# Antibody recognition of a Bacteroidota thioesterase domain-containing protein

The target was a thioesterase domain-containing protein from Bacteroidota, or possibly one domain of it. Its binding site lay across β-strands and neighbouring loops and helix, where hydrophobic side chains sat among charges of both signs.

Target sequence: MNIEELNNFCKDTLIGHLDIEFLEYGPDFVLARMPVDSKKIQPMGILHGGASLALAETVASVGSYFLVDPEKYAVMGMQVSGNHINPVTGGTVYARAELLHKGTMTHIWDVRIETEDKKPAALIRVTMAVVEKEKLRNK

Starting antibody Fv: VH: EVQLQQSGPELVKPGASVKMSCKASGYGVIHVNIHWVKQKPGQGLEWIGYILIKSGKTKYNEKFKGKATLTSDKSSSTAYMELSSLASEDSAVYYCAREYNHSTIGYWGQGTLVTVSA VL: NIMMTQSPSSLAVSAGEKVTMSCKSSQSLYYEYFEYNRLAWYQQKPGQSPKLLIYWASKRQSGVPDRFTGSGSGTDFTLTISSVQAEDLAVYYCHQDYDLNTFGGGTKLEIK

Folding the sequences together gives this model.
């Protein structure tokens, strides 16, 4: 699946609703962007922290999906924990997920969210669970 | 992989202008900064500026303001640099380069040689 | 304006030797919250475009041999080649993108 196919696959989901667009990925990283518009602003006029967490989980989930055989395994968010460093009032943010640990049952990602000028916006750690599809109850 | 194709060499006279191109390939490349870098023969690398192809937003090294003008065409995924009022010190190879993973400059074009000759 | 100073300007070594070269910035390149330095190393072989070796001071780009190691923090940075090979003949540049972009003057490595 190339990057264009990935973005088309995500169009009619939360990912597309937030206008998240994947730009590049490799064996241990995923890069995406998200515009900071009225749909992502909290009442005080800055980027909503929850939008940043959703972006981070999105890039980590995609990273883990490409690390497993999707016919045998499902990947799902287990923990998302983050520190919001600087407020963002507009423009676009870029999220870079970097693989820290690839376990048999868990993957750990660091996600750095930056402005266009590469100023730090958030640092988020995501744990992804890797589950065998045969072991999923009621599925 | 080759993601940047630069225009061919230019032989120009003092006082003229030249416009060179950098065609970027790949999905989403219009959302990544394209940098321009000068290298005089036998000398080091000198950063000129960057452009975001989609918006046309630019940043310049102050030394090159008034000398270099960066523009873009998002429909063709192409960045341009125009050098004005050419002089002998402008004779150089000019690289375009794309950012890698929003981290730093990672992918370089083959360079465009500009020779300013009377 | 961040100035980048590389030393030495050139050196010659025999194949198999260890090489160390220095890059110093006029101000700190360290982002405390992300815990990384905005410092990269590039290799330019004769007649070729520059190639990224190291970013964030110590992170090796994919496909770069592990004999290349970046180290340092703040204002002082080092590129080390643990066992130089003939194909390492190049000029090596450091680069900062903490504030705008600046390249160092380069270190030319020759193999005896």
């Amino acid at each position: 699946m190339n990057i264009e196919e990935l973005n088309n696959f995500c169009k009619d989901t939360l990912i597309g609703h937030l206008d998240i667009e994947f730009l590049e990925y490799g064996p241990d990283f995923v890069l995406a962007r998200m515009p900071v518009d009225s749909k992502k602003i909290q009442p005080m006029g800055i980027l909503h922290g929850g939008a940043s967490l959703a972006l981070a989980e999105t890039v980590a989930s995609v990273g883990s999906y490409f690390l497993v055989d999707p016919e045998k395994y499902a990947v799902m968010g287990m923990q998302v924990s983050g520190n919001h460093i600087n407020p963002v009032t507009g423009g676009t943010v870029y999220a870079r997920a970097e693989l820290l640990h690839k376990g048999t049952m868990t993957h750990i990602w660091d996600v750095r969210i930056e402005t266009e000028d590469k100023k730090p916006a958030a640092l988020i750690r995501v744990t992804m669970a890797v589950v065998e599809k045969e072991k999923l109850r009621n599925k | 992989e080759v993601q940047l194709q630069q225009s061919g060499p230019e032989l120009v006279k003092p006082g003229a202008s030249v416009k060179m191109s950098c065609k970027a390939s790949g999905y989403g490349v219009i959302h990544v900064n394209i940098h321009w870098v000068k290298q005089k023969p036998g000398q080091g690398l000198e950063w000129i500026g960057y452009i975001l192809i989609k918006s046309g937003k630019t940043k310049y090294n102050e030394k090159f303001k008034g000398k270099a003008t960066l523009t873009s065409d998002k429909s063709s995924s192409t960045a341009y640099m125009e050098l004005s009022s050419l002089a002998s010190e402008d004779s150089a190879v000019y690289y375009c380069a794309r950012e890698y993973n929003h981290s730093t400059i990672g992918y370089w074009g083959q360079g465009t040689l500009v020779t300013v000759s009377a | 304006n961040i100035m980048m100073t590389q030393s030495p300007s050139s050196l010659a070594v025999s194949a198999g030797e260890k090489v160390t070269m220095s890059c110093k910035s006029s101000q700190s390149l360290y982002y405390e919250y992300f815990e990384y330095n905005r410092l990269a190393w590039y290799q330019q072989k004769p007649g070729q475009s520059p190639k990224l070796l190291i970013y964030w001071a110590s992170k090796r780009q994919s496909g770069v041999p592990d004999r290349f190691t970046g180290s340092g923090s703040g204002t002082d940075f080092t590129l080390t080649i643990s066992s130089v090979q003939a194909e390492d003949l190049a000029v090596y540049y450091c680069h900062q993108d903490y504030d705008l972009n600046t390249f160092g003057g380069g270190t030319k490595l020759e193999i005896k």

Binding was never measured; all structures and outcomes described here were computed predictions. Antibody residues carry H: or L: for the heavy or light chain and are numbered sequentially along each, while target residues have no prefix. Each candidate was made from the baseline, the best design up to that point.

## H:K57→R

H:K57, in CDR-H2, formed a salt bridge with E116. Against the baseline, arginine was predicted to leave binding about the same. It also reached D117, but the added pairing apparently counted for little, and lysine stayed.

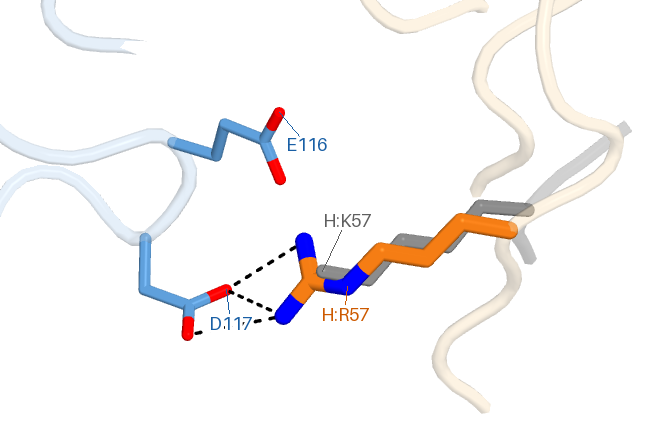
H:K57→R is shown with the old side chain gray, the new one orange, and target E116 and D117 blue. Dashes in these pictures mark polar contacts in a single prediction; the text counts only contacts that most of the models share.

## H:H102→R and L:Y31→L

H:H102, in CDR-H3, lay against L31, Y94 and K118 and hydrogen-bonded to E114. L:Y31, in CDR-L1, rested on P120. The computed verdict was beneficial, and both substitutions entered the baseline.

Arginine still met L31 and Y94, while forming a salt bridge with E114 and hydrogen bonds to the T115 and E116 backbone. Leucine found no lasting contact. Arginine's long stem and charged, hydrogen-donating tip probably explained the gain, though neither substitution was tested alone.

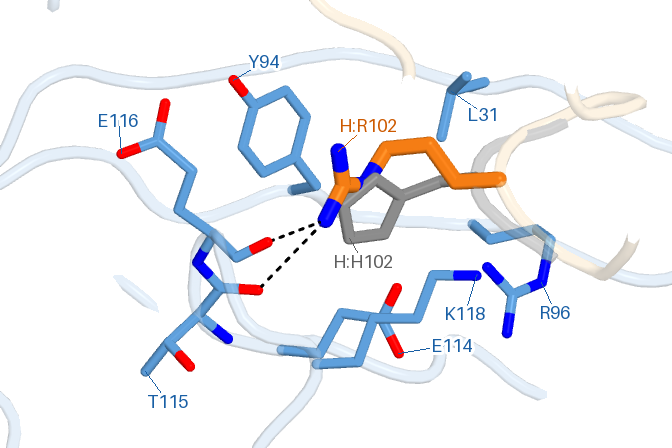
H:H102→R is shown with target L31, Y94, E114, T115 and E116.

## H:R102→V and L:Y36→Q

H:R102 paired with E114, while L:Y36, in CDR-L1, touched R112 and hydrogen-bonded to R96. Given these substitutions, the antibody was expected to bind far worse, and they were dropped. No reliable pose emerged, but valine could plausibly replace neither arginine's reach nor its charge.

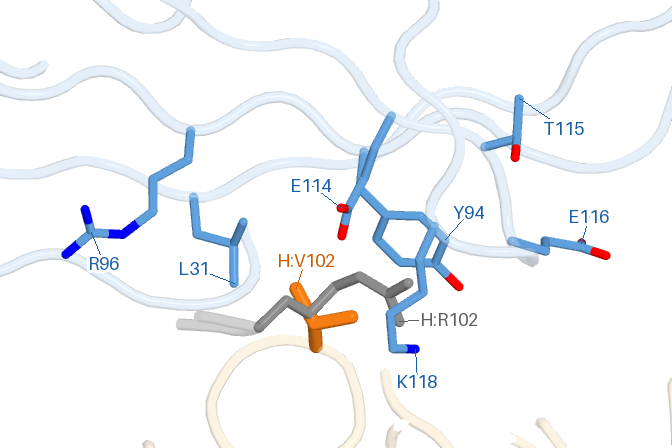
H:R102→V is shown with target L31, Y94 and E114.

## H:E99→Q and L:Y55→R

H:E99, in CDR-H3, formed a salt bridge with K118, and framework residue L:Y55 grazed E98. Placed in the baseline, the pair shifted predicted binding very unfavorably and was discarded. The complex could not be modelled with confidence. Neutralizing the partner of K118 or adding a positive charge might have been responsible.

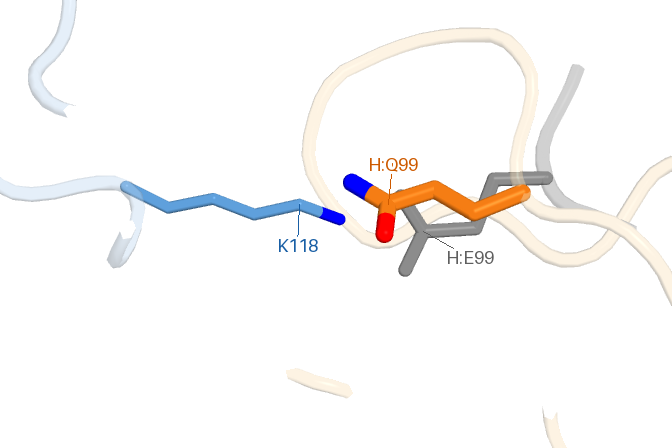
H:E99→Q is laid onto the earlier pose beside target K118.

## H:K57→R and L:K59→N

H:K57 now only brushed D117, whereas L:K59, in CDR-L2, formed salt bridges with D28 and E98. This candidate was predicted to be a far poorer binder, had no dependable pose and was set aside. Since H:K57→R had been neutral in the starting design, suspicion fell on the lost light-chain charge.

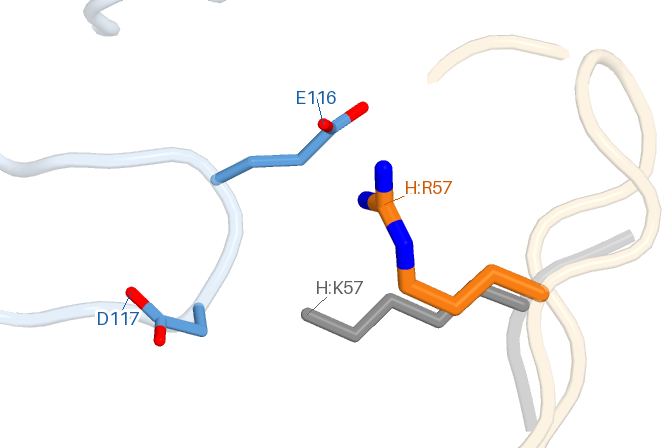
H:K57→R is laid onto the earlier pose beside target E116 and D117.

## H:Y27→N and H:R102→K

H:Y27, in CDR-H1, covered I3, E21 and L23 and hydrogen-bonded to N7 and E21. H:R102 held E114 and the adjacent backbone. The modelled effect was strongly detrimental, and the baseline stood. The binding geometry was uncertain, but keeping a positive charge at H:102 evidently did not suffice when the tyrosine was also removed.

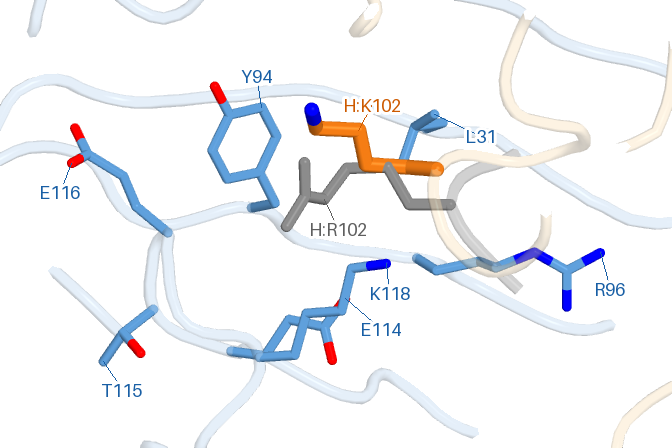
H:R102→K is shown with target E114, T115 and E116.

## H:Y27→K, H:R102→H and L:Y33→Q

H:Y27 lay on I3, E21 and L23, H:R102 paired with E114, and L:Y33, in CDR-L1, touched I85. With these changes the antibody was expected to bind worse, so none was kept. Lysine met only E4, and histidine reduced the E114 salt bridge to a hydrogen bond. Those losses seemed likelier causes than glutamine, which contacted I85 and P120.

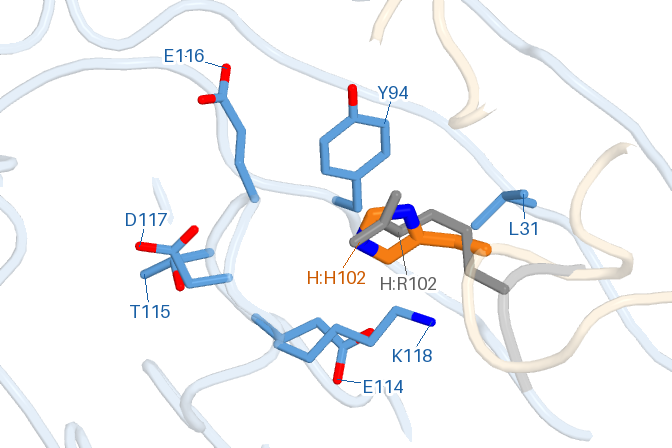
H:R102→H is shown with target L31, Y94 and E114.

## H:H31→I

H:H31, in CDR-H1, contacted L23, R33 and Y94 and hydrogen-bonded to R33. Isoleucine moved predicted binding unfavorably and was rejected. It still touched L23 and R33 and made a backbone hydrogen bond with Y94, but lost the bond to R33, suggesting that a polar group mattered here.

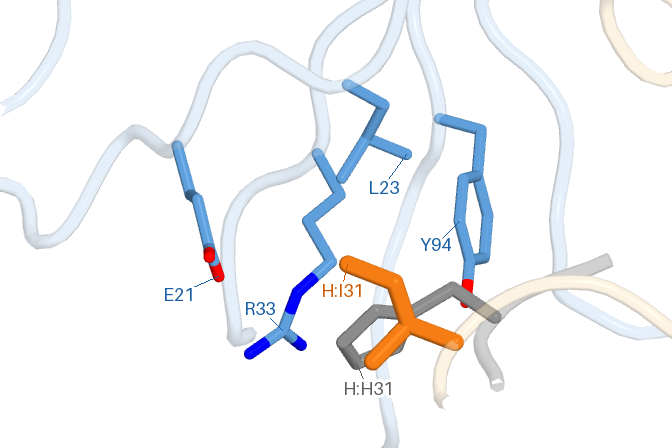
H:H31→I is shown with target E21, L23, R33 and Y94.

## H:R102→H, L:F34→Y and L:R38→Q

H:R102 and the CDR-L1 residue L:R38 both formed salt bridges with E114, while L:F34 nestled among I85, R112, E114 and P120. The substitutions were predicted to give a poorer binder and were not retained. Histidine and tyrosine hydrogen-bonded to E114, and glutamine had no stable partner. Neutral donors probably compensated incompletely for the lost charges.

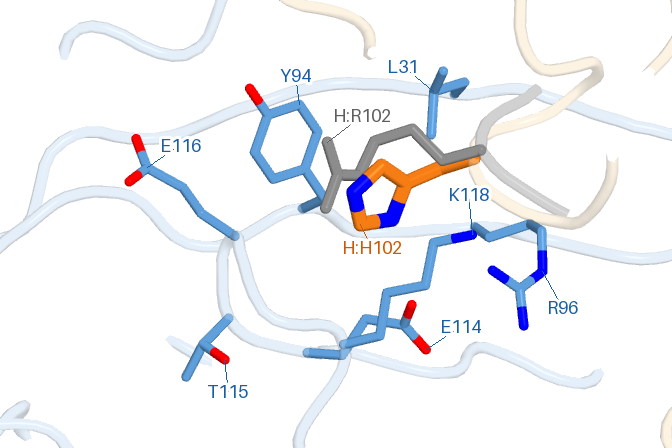
H:R102→H is shown with target Y94, R96, E114 and K118.

## L:L31→F

L:L31 had no persistent contact with the target. The computed verdict on phenylalanine was beneficial, and it joined the baseline. Its ring rested on P120, as the original tyrosine had, and L:E35 gained contact with L123. Aromatic faces pack well against proline, a likely source of the improvement.

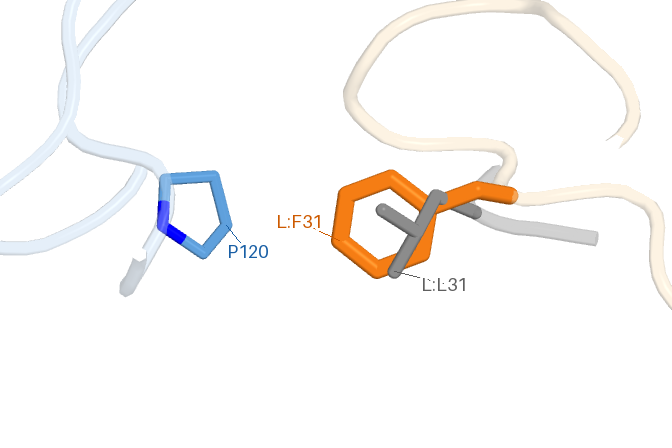
L:L31→F is shown with target P120.

## H:N33→I, H:Y100→R and H:N101→L

H:N33, in CDR-H1, grazed K118. In CDR-H3, H:Y100 and H:N101 lay on F29, the latter also touching R96 and hydrogen-bonding to E98. So altered, the antibody was expected to bind worse, and the baseline remained.

Isoleucine met K118, arginine paired with E98, and leucine contacted F29, L31 and R96. However, the aromatic contact with F29 vanished and L:K59 lost its E98 salt bridge, so the new interactions may have displaced better ones.

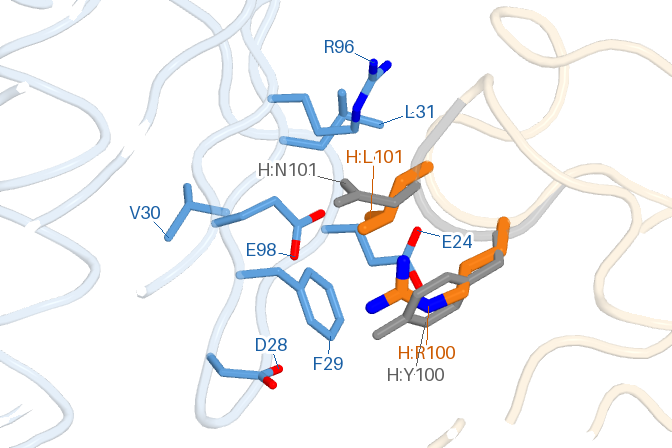
H:N101→L and H:Y100→R are shown with target F29, L31, R96 and E98.

## H:K54→L

H:K54, in CDR-H2, sat near the like-charged R33. Leucine shifted modelled binding unfavorably and was not adopted. It only skimmed Y94 and E116. The contacts did not explain why removing an apparent repulsion hurt.

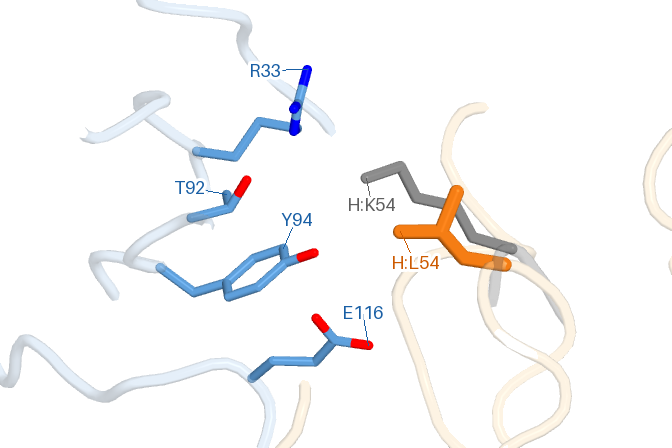
H:K54→L is shown with target R33, T92, Y94 and E116.

## H:Y27→E, H:K57→Q and L:F34→A

H:Y27 covered I3, E21 and L23, H:K57 brushed D117, and L:F34 lay among I85, R112, E114 and P120. The candidate was predicted to be a much poorer binder and was abandoned. No trustworthy pose was found. Removing well-packed rings, or placing an acid near E21, could have caused the decline.

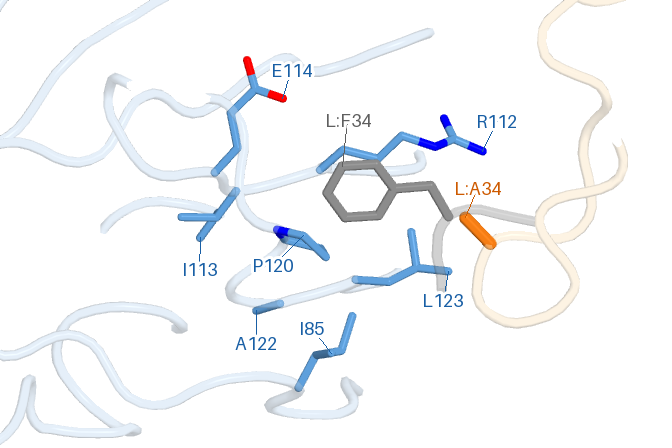
L:F34→A is laid onto the earlier pose beside target I85, R112, E114 and P120.

## H:S55→N, H:N101→R and H:R102→W

H:S55, in CDR-H2, grazed E116, H:N101 contacted F29, R96 and E98, and H:R102 paired with E114. The computed effect was severely detrimental, and nothing was carried forward. Asparagine remained peripheral, and the new arginine bridged to D28 and E98. Tryptophan packed broadly but lacked the E114 salt bridge and the bonds to the T115 and E116 backbone, losses that may have outweighed the gains.

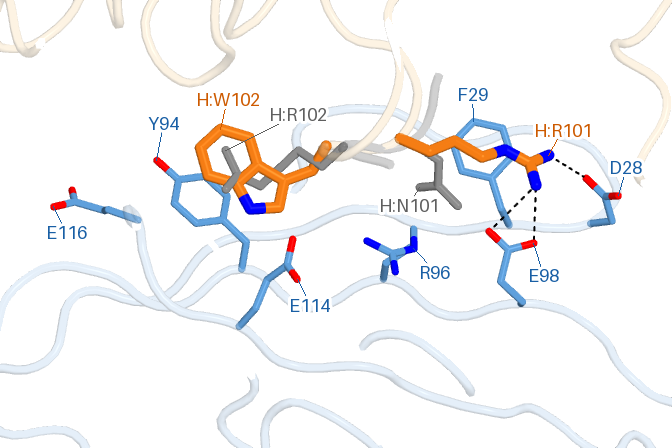
H:R102→W and H:N101→R are shown with target D28, Y94, E98 and E114.

## H:Y100→R and H:R102→N

H:Y100 rested on F29, and H:R102 stretched across L31 and Y94 to E114. Given both substitutions, the antibody was expected to bind far worse, and neither was kept. The new arginine found no regular partner, asparagine scarcely reached R96, and the pose shifted. The original pair had probably helped to position the antibody.

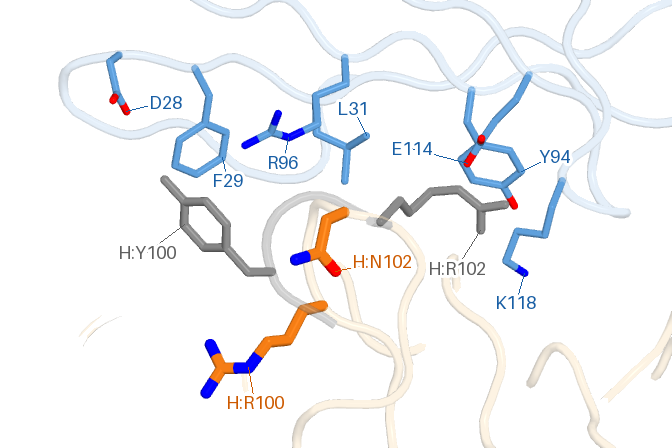
H:R102→N and H:Y100→R are shown with target F29, Y94, R96 and E114.

## H:H31→Y, H:V32→F and L:Y33→D

H:H31 touched L23 and hydrogen-bonded to R33 and Y94, its neighbour H:V32 hardly reached L31, and L:Y33 lay on I85 and P120. Together the substitutions shifted predicted binding favorably, and all entered the baseline.

Tyrosine preserved the R33 hydrogen bond, phenylalanine packed against E24 and L31, and aspartate still met I85 and P120. Better filling of the space beside L31 was a plausible cause, although the contributions were not separated.

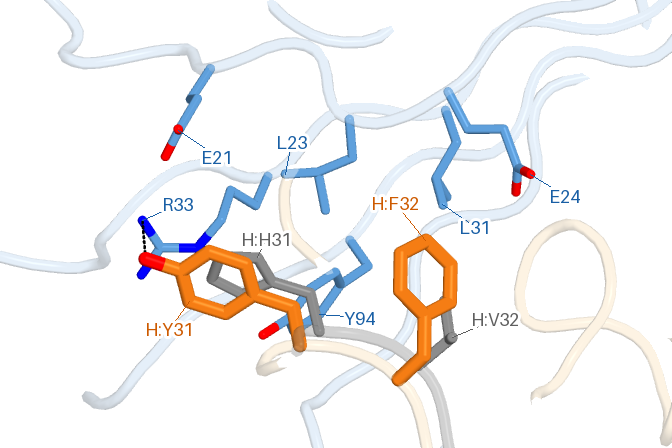
H:H31→Y and H:V32→F are shown with target L23, E24, L31 and R33.

## H:Y31→I, H:N101→E and H:S103→E

H:Y31 hydrogen-bonded to R33 and H:N101 to E98, while H:S103, in CDR-H3, brushed R96 and K118. This candidate was predicted to be a far poorer binder and was discarded. H:E101 gained a salt bridge with R96, but the R33 and E98 hydrogen bonds disappeared and H:E103 approached the like-charged E114. Lost bonds and repulsion may both have contributed.

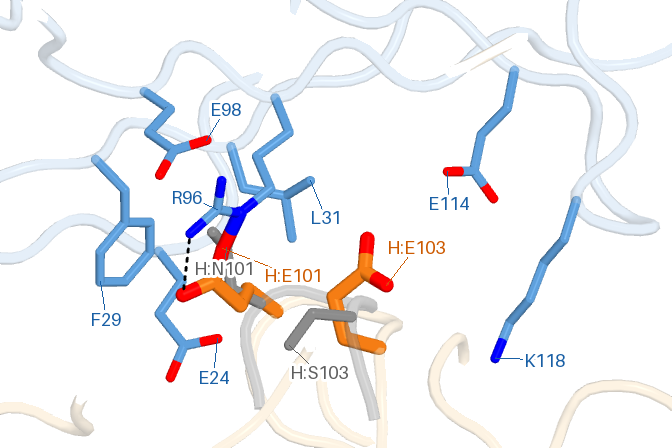
H:N101→E and H:S103→E are shown with target R96, E98, E114 and K118.

## The resulting antibody and the target's preferences

The best design carried H:H31→Y, H:V32→F, H:H102→R, L:Y31→F and L:Y33→D. It was predicted to bind far better than the starting antibody, with a confidently modelled interface.

Final sequence: VH: EVQLQQSGPELVKPGASVKMSCKASGYGVIYFNIHWVKQKPGQGLEWIGYILIKSGKTKYNEKFKGKATLTSDKSSSTAYMELSSLASEDSAVYYCAREYNRSTIGYWGQGTLVTVSA VL: NIMMTQSPSSLAVSAGEKVTMSCKSSQSLYFEDFEYNRLAWYQQKPGQSPKLLIYWASKRQSGVPDRFTGSGSGTDFTLTISSVQAEDLAVYYCHQDYDLNTFGGGTKLEIK

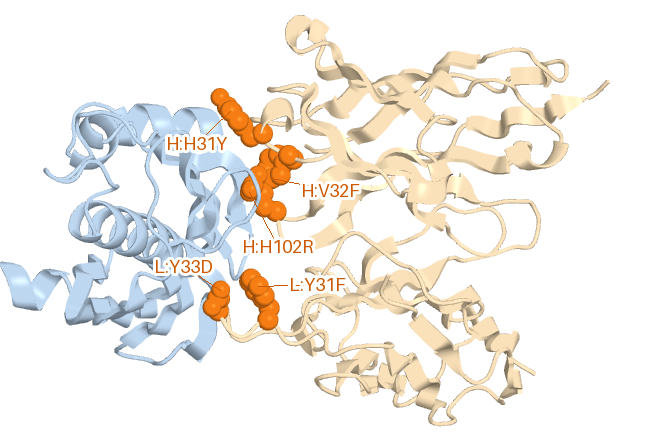
The final complex is shown with the target pale blue, the antibody pale orange, and side chains that differ from the start as orange spheres.

The predictions favored arginine at H:102, packing across L31 and Y94 while engaging E114 and the nearby backbone. Every candidate that replaced it fared worse, though always with other substitutions present. Around it they favored aromatic rings: H:Y27 on I3 and L23, H:F32 on L31, H:Y100 on F29, and L:F31 and L:F34 around P120. Of these, only L:F31 was tested alone.

H:31 appeared to suit a ring able to hydrogen-bond to R33, and H:101 a neutral polar side chain between R96 and E98. The favored designs also kept H:E99 opposite K118 and L:K59 opposite D28 and E98.

The predictions argued against stripping those rings or charges, putting an acid beside E114, or placing isoleucine at H:31 or leucine at H:54. An extra salt bridge was not in itself a sign of better predicted binding.